Scientist: The target is a bacterial auxin-binding protein, with this sequence: MRTLRTALAAVTSGALLTGCMLFARPPKDLDYSRTRASEGGRYRATIHPQGDTIPQGKLQRWTLHVETAAGAPVDSAAITVDVGMPQHGHGLPTKPRVTRALGHGDYLVEGMKFNMGGWWVVTFRVHADAGTDSVVFNLKL

The starting nanobody, numbered sequentially along its chain, is: QVQLQESGGGLVQAGGSLRLSCAVSGITVSSSIMYWYRQAPGKQRELVAIIGRGGKTFYADSAKGRFTISRDNTKNTVYLQMDNLKPEDTAVYYCNADRGGSDYWGQGTQVTVSS

Folding the sequences together gives this model.
């Protein structure tokens, strides 16, 4: 049992690392919706990137709109932002964050700058009266 | 069709005041997040002020205490009152609207502050 786990872990770890480098394309059938339910279903969030397209290599603002599952605006959330490329291990060269609660469930997100093309994942961790939950958005640049 | 038209820019001496206007058509300012941005020559466009859909206001540090964003919903117009102007406030000022993920920009108005 120990040798099988050790051999499997070593082989799979090596193969997974090499396989991740070889599979640079994003997974098929990713959901690129701008409105997503949070993973635990507590919230519904919508991203509004600046402009019709998301520019590569330019600092930009977004707005985030957060509602409860019942559709009520969430005005008093503490929100953190994580941005990365799952297939490349890259984060942003900047520190994306929510800088303002604008009222009516709206939040200003600053520090967004995507330094390369490809599949990006933006995760908003929302802490508010309905609890803590994460909303995950996919981008293809 | 959505249009944002800035006006009220010009040349002013340091310490002076200007009031910028942004006349909006095709969308309702009270249903939008409205922004003022500015861009000086050779610099990135930067945020100046925000008025949210509920009327809550926010300012960049460079604008706090000197600039006031406001709106008149009956005229569908957003304003930027700029007081105690400094040469570093010299820029093209842009009105910007965010309505449900759609991003609209005016063409800008030049503000020049002489020392």
């Amino acid at each position: 049992m120990r040798t099988l786990r050790t051999a499997l872990a070593a082989v799979t770890s090596g193969a997974l690392l090499t396989g991740c480098m070889l599979f640079a394309r994003p997974p098929k059938d990713l959901d690129y919706s701008r409105t997503r339910a949070s993973e635990g279903g507590r919230y519904r969030a919508t991203i509004h990137p600046q402009g019709d397209t998301i520019p590569q290599g330019k600092l930009q603002r977004w707005t985030l709109h957060v509602e409860t599952a019942a559709g009520a605006p969430v005005d008093s959330a503490a929100i953190t932002v994580d941005v990365g490329m799952p297939q490349h291990g890259h984060g942003l060269p900047t520190k994306p964050r929510v800088t303002r609660a604008l009222g009516h469930g709206d939040y200003l997100v600053e520090g967004m700058k995507f330094n390369m093309g490809g599949w990006w994942v933006v995760t908003f961790r929302v802490h508010a009266d309905a609890g803590t939950d994460s909303v995950v958005f996919n981008l293809k640049l | 069709q959505v249009q944002l038209q800035e006006s009220g820019g010009g040349l002013v001496q340091a310490g002076g005041s200007l009031r910028l206007s942004c006349a909006v058509s095709g969308i309702t300012v009270s249903s939008s997040i409205m922004y003022w941005y500015r861009q000086a020559p050779g610099k990135q466009r930067e945020l100046v002020a925000i008025i949210g859909r509920g009327g809550k206001t926010f300012y960049a540090d460079s604008a706090k205490g000197r600039f006031t964003i406001s709106r008149d919903n009956t005229k569908n117009t957003v304003y930027l009152q700029m007081d105690n102007l400094k040469p570093e406030d010299t820029a093209v000022y842009y009105c910007n609207a965010d309505r449900g993920g759609s991003d609209y920009w005016g063409q800008g108005t030049q503000v020049t502050v002489s020392s």

Colleague: All structures and outcomes here are computed predictions, with no lab measurement behind them.

Scientist: Is the I33M+G52S variant predicted to strengthen or weaken binding to the target?

Colleague: Predicted to strengthen it. In CDR1, binder I33 lies against target T63, L102 and D106, and methionine keeps T63 and D106. In CDR2, G52 only grazes target L102, whereas serine hydrogen-bonds to its backbone. The pose shifts too: binder Y35 and Y37 leave target R61 for H48, Y35 gains a hydrogen bond to T63, and binder I50 loses L102. Neither mutation can take the credit alone, and both enter the current lead.

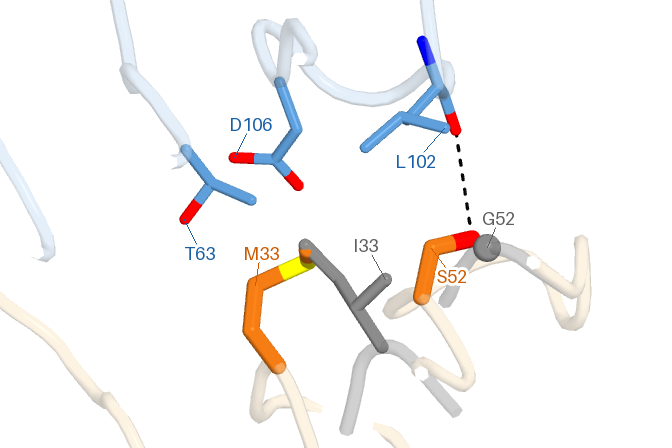
I33M+G52S beside target T63, L102 and D106, with old side chains in gray, new ones in orange and target residues in blue. Dashes in these pictures mark polar contacts in a single prediction; the text follows the consensus of the predictions, so the two can differ.

Scientist: Does G54A give better affinity than the current lead has?

Colleague: Yes, better predicted affinity. Binder G54, in CDR2, hardly reaches target H104. Alanine rests against both G103 and H104, and binder S52 settles closer to target L102. The added methyl group probably fills a small gap there. G54A is kept.

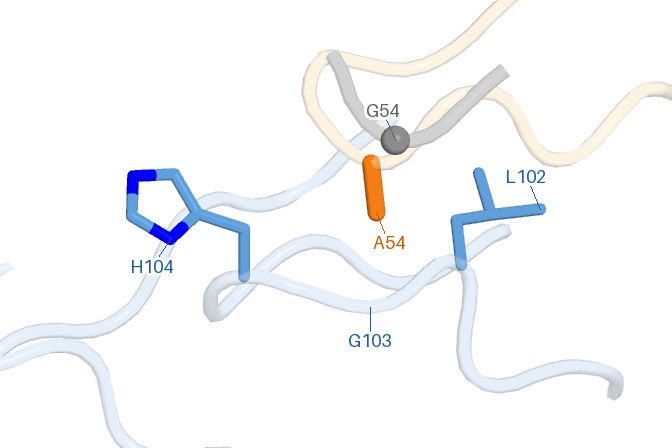
G54A with target L102, G103 and H104.

Scientist: Does F58Y strengthen binding?

Colleague: No, predicted binding gets weaker. Binder F58, in CDR2, sits against target R61, R100 and L108. Tyrosine retains these and adds a hydrogen bond to R61, so the contacts don't explain the loss. Perhaps the hydroxyl gives up more in leaving water than the bond returns. F58 stays.

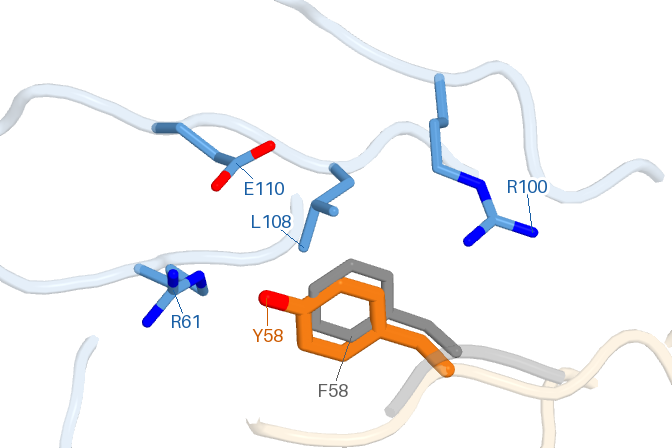
F58Y with target R61, R100, L108 and E110.

Scientist: Will D98E let the binder engage the target more strongly?

Colleague: Yes, more strongly, the prediction says. This CDR3 residue touches target H48 both before and after. Glutamate carries the same charge on a longer side chain, which might fit more comfortably, but no new contact accounts for the gain. D98E joins the current lead.

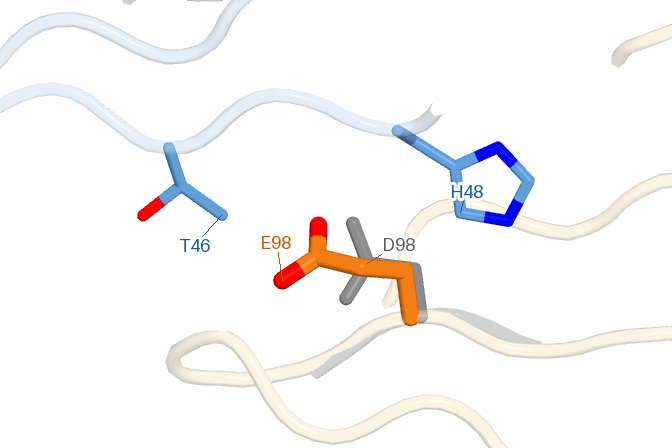
D98E with target T46 and H48.

Scientist: Is Y35F+R53K predicted to strengthen or weaken binding?

Colleague: Predicted to weaken it greatly, and the variant cannot be placed reliably on the target. In the current lead, binder Y35 in CDR1 hydrogen-bonds to target H48 and T63. Binder R53 in CDR2 hydrogen-bonds to target H65 and forms a salt bridge with D106. Phenylalanine lacks the hydroxyl, and lysine keeps the charge but lacks arginine's broad hydrogen-bonding group. Either could be responsible, and both are dropped.

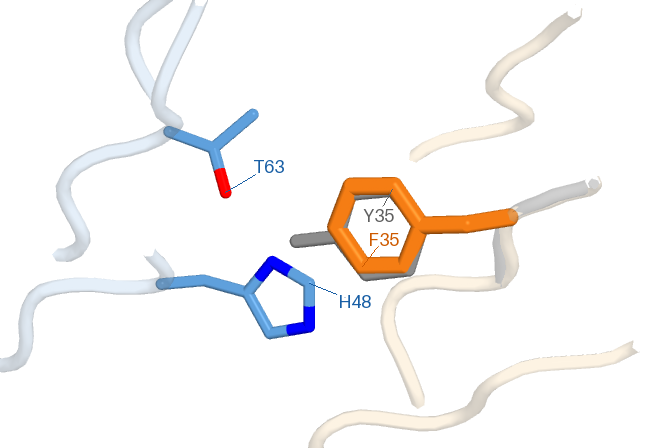
Y35F with target H48 and T63, the variant overlaid on the earlier design's pose.

Scientist: Does R53N give better affinity than the current lead has?

Colleague: No, far poorer predicted affinity. The binder adopts a different pose, with N53 against target Q87 and hydrogen-bonded to its backbone. Asparagine is short and neutral, so it cannot reproduce the salt bridge to target D106, and the link to H65 goes as well. That suggests arginine helps hold the binder in place. R53 stays.

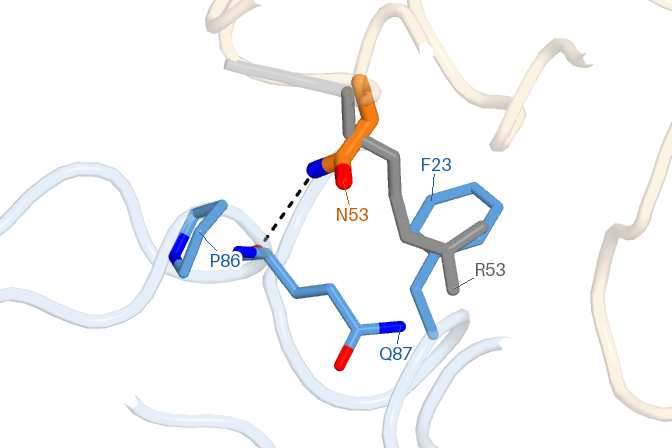
R53N with target F23, P86 and Q87, the old binder overlaid on the new pose.

Scientist: Does A54V strengthen binding?

Colleague: No, predicted binding stays about the same. Binder A54 touches target G103 and H104, while valine touches only G103. Next door, binder R53 trades its close packing with target H65 for H104. The extra bulk seems to rearrange contacts without adding much, so the current lead keeps A54.

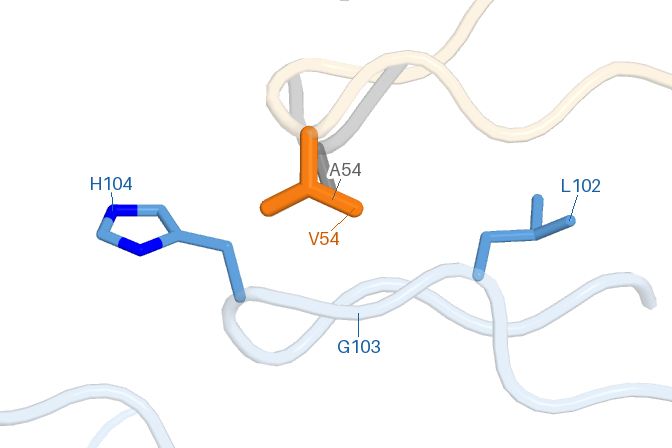
A54V with target L102, G103 and H104.

Scientist: Will I50R let the binder engage the target more strongly?

Colleague: No, far less strongly in the prediction, with no dependable pose. Binder I50, in CDR2, only brushes target T63 and L108. Even so, arginine would put a long, charged side chain beside an uncharged patch, where it may find neither room nor a partner. I50 stays.

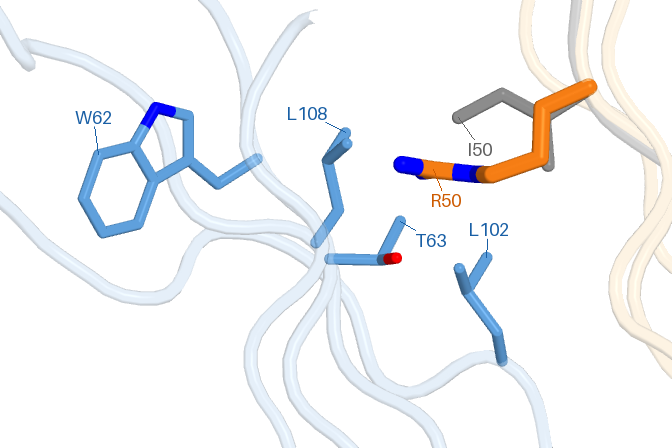
I50R with target W62, T63, L102 and L108, the variant overlaid on the earlier design's pose.

Scientist: Is R53Q predicted to strengthen or weaken binding?

Colleague: Predicted to weaken it greatly. The pose moves, and binder Q53 lies against target Q87, having lost H65 and D106. Glutamine reaches further than asparagine but is equally uncharged, so a longer polar side chain apparently cannot stand in for arginine. The current lead is unchanged.

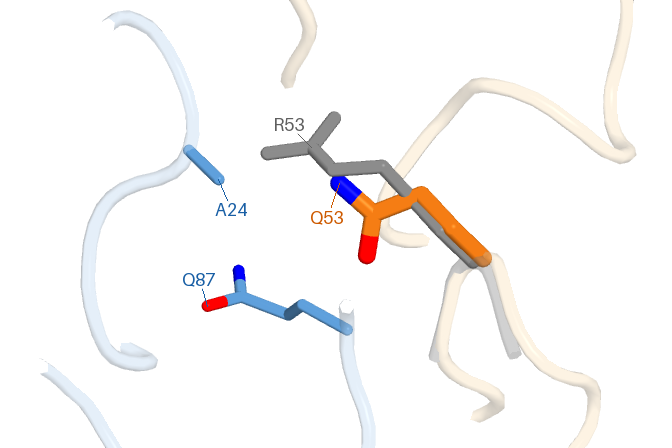
R53Q with target A24 and Q87, the old binder overlaid on the new pose.

Scientist: Does E98Y give better affinity than the current lead has?

Colleague: No, poorer predicted affinity. Binder E98 touches just target H48. Tyrosine spreads across T46, I47 and H48 and hydrogen-bonds to the I47 backbone, while binder R53 picks up target H104. Those added contacts don't explain a decline. The position may prefer a flexible acid to a bulky ring, and E98 is retained.

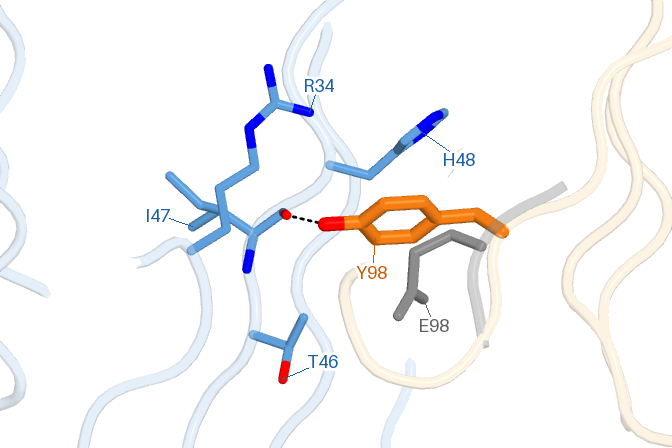
E98Y with target R34, T46, I47 and H48.

Scientist: Does M33V+F58L strengthen binding?

Colleague: No, predicted binding gets much weaker. The shorter valine scarcely reaches target T63 and D106, which binder M33 covers. Leucine at 58 keeps target R100 and L108, but swaps R61 for L102. Binder L47 also loses R61, and binder K64 comes near that like charge. Binder R53 gains further contact with target D106, evidently without compensating. Shrinking both side chains plausibly loosens the fit, though their effects can't be separated. Neither is kept.

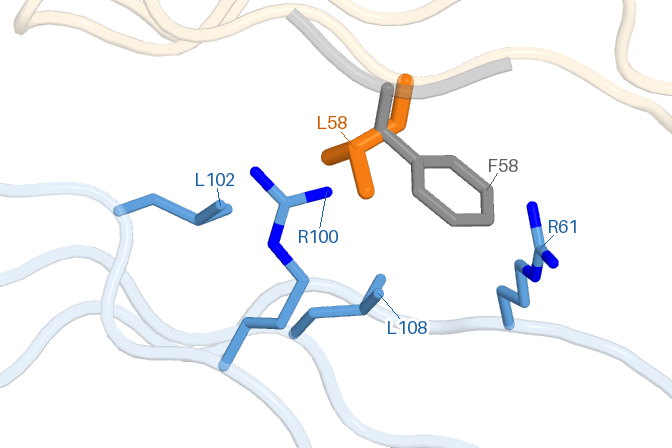
F58L with target R61, R100, L102 and L108.

Scientist: Will T57I let the binder engage the target more strongly?

Colleague: Yes, it is predicted to engage more strongly. Binder T57, in CDR2, makes only glancing contact with target R100, whereas I57 hydrogen-bonds to it through its own backbone. Binder R53 now lies closer against target D106 and less against H65, and binder W105 meets target Q50. Isoleucine's side chain has no direct partner, so it may act by adjusting the local backbone. T57I enters the current lead.

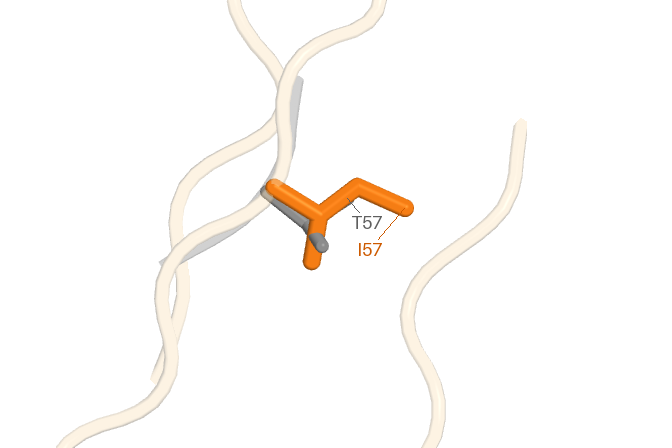
T57I, with no target residue near enough to be drawn.

Scientist: Is R53E predicted to strengthen or weaken binding?

Colleague: Predicted to weaken it greatly, leaving no trustworthy pose. Binder R53 pairs with target D106 and hydrogen-bonds to H65. Glutamate would turn that salt bridge into a meeting of negative charges, which likely repel. R53 stays.

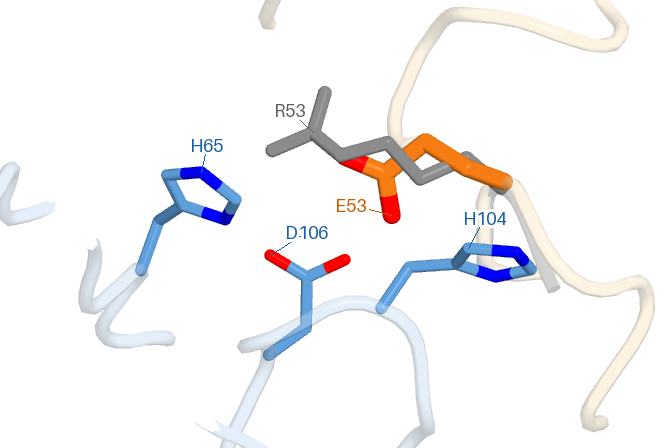
R53E with target H65, H104 and D106, the variant overlaid on the earlier design's pose.

Scientist: Does I50K+D103H give better affinity than the current lead has?

Colleague: No, far poorer predicted affinity, and the binder's placement becomes uncertain. Binder D103, in CDR3, hydrogen-bonds to target H48 but sits near the like-charged target D52. Histidine could ease that repulsion while risking the bond. Lysine at 50 brings a positive charge where isoleucine skims target T63 and L108. The I50R result makes lysine a suspect, but D103H is untested alone. Both are dropped.

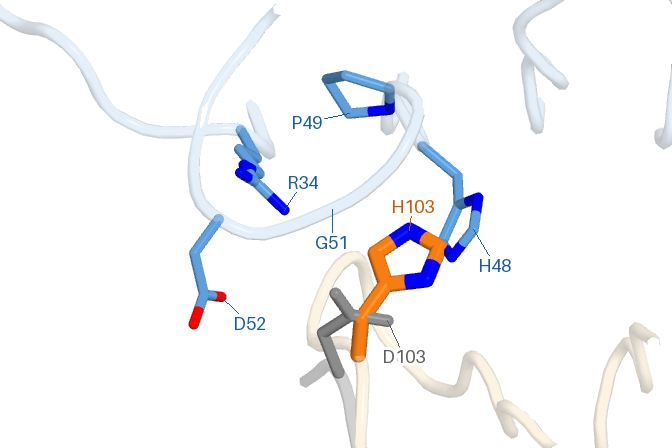
D103H with target R34, H48, P49, G51 and D52, the variant overlaid on the earlier design's pose.

Scientist: Does F58H strengthen binding?

Colleague: No, predicted binding gets weaker. Histidine keeps phenylalanine's contacts with target R61 and L108 and hydrogen-bonds to R61, but loses R100. Binder R53 also sits less snugly against target D106. As with tyrosine, a new hydrogen bond to R61 brings no net benefit, which suggests that this spot prefers a nonpolar ring. F58 stays.

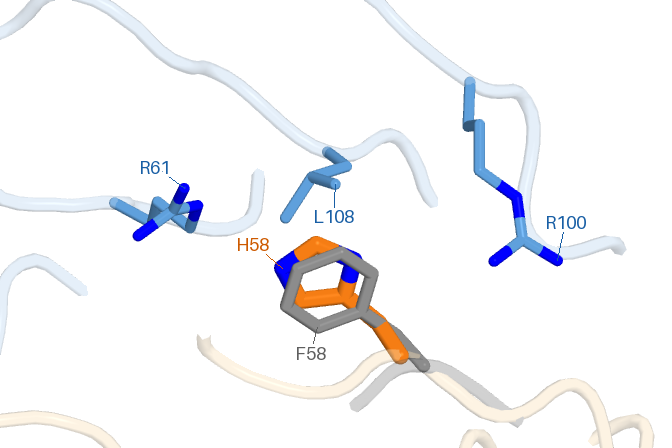
F58H with target R61, R100 and L108.

Scientist: Which design is best overall?

Colleague: The one carrying I33M+G52S+G54A+T57I+D98E. It is predicted to bind far better than the starting nanobody, with a confidently modelled interface. Its sequence is: QVQLQESGGGLVQAGGSLRLSCAVSGITVSSSMMYWYRQAPGKQRELVAIISRAGKIFYADSAKGRFTISRDNTKNTVYLQMDNLKPEDTAVYYCNAERGGSDYWGQGTQVTVSS

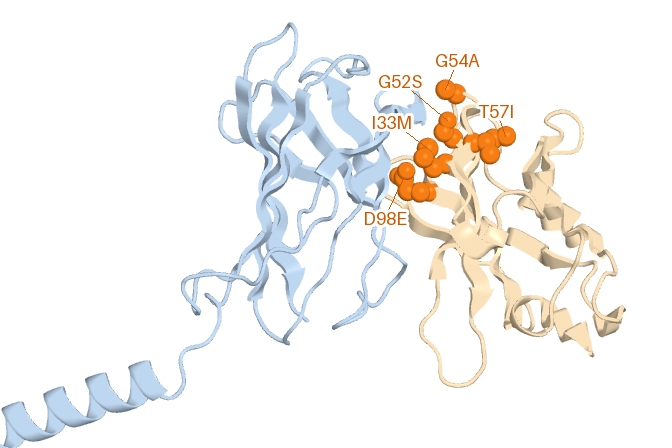
The whole final complex, with the target in pale blue, the binder in pale orange and side chains that differ from the start as orange spheres.

Scientist: What does this target want from a binder?

Colleague: The predictions favor arginine at binder position 53, linking target D106 and H65. Neutral and acidic replacements are all heavily penalized, as is lysine when combined with Y35F. Around it, they favor small residues against the target's L102 to H104 stretch: serine at 52 to bond with the backbone, and alanine at 54, where valine adds nothing. Isoleucine is preferred to threonine at 57, and phenylalanine at 58 suits the surface formed by target R61, R100 and L108.

Target H48 is the other hub, hydrogen-bonded by binder Y35, N96 and D103 and touched by Y37 and E98. The predictions favor glutamate at 98 over aspartate or tyrosine. They also support keeping Y35 and M33 against target T63, although these two, like S52, are changed only in pairs.

They disfavor a positive charge at binder 50, polar rings at 58, and shrinking 33 and 58 together. An added hydrogen bond is not enough reason to keep a mutation, since variants at 58 and 98 gain one and are still predicted to bind less well.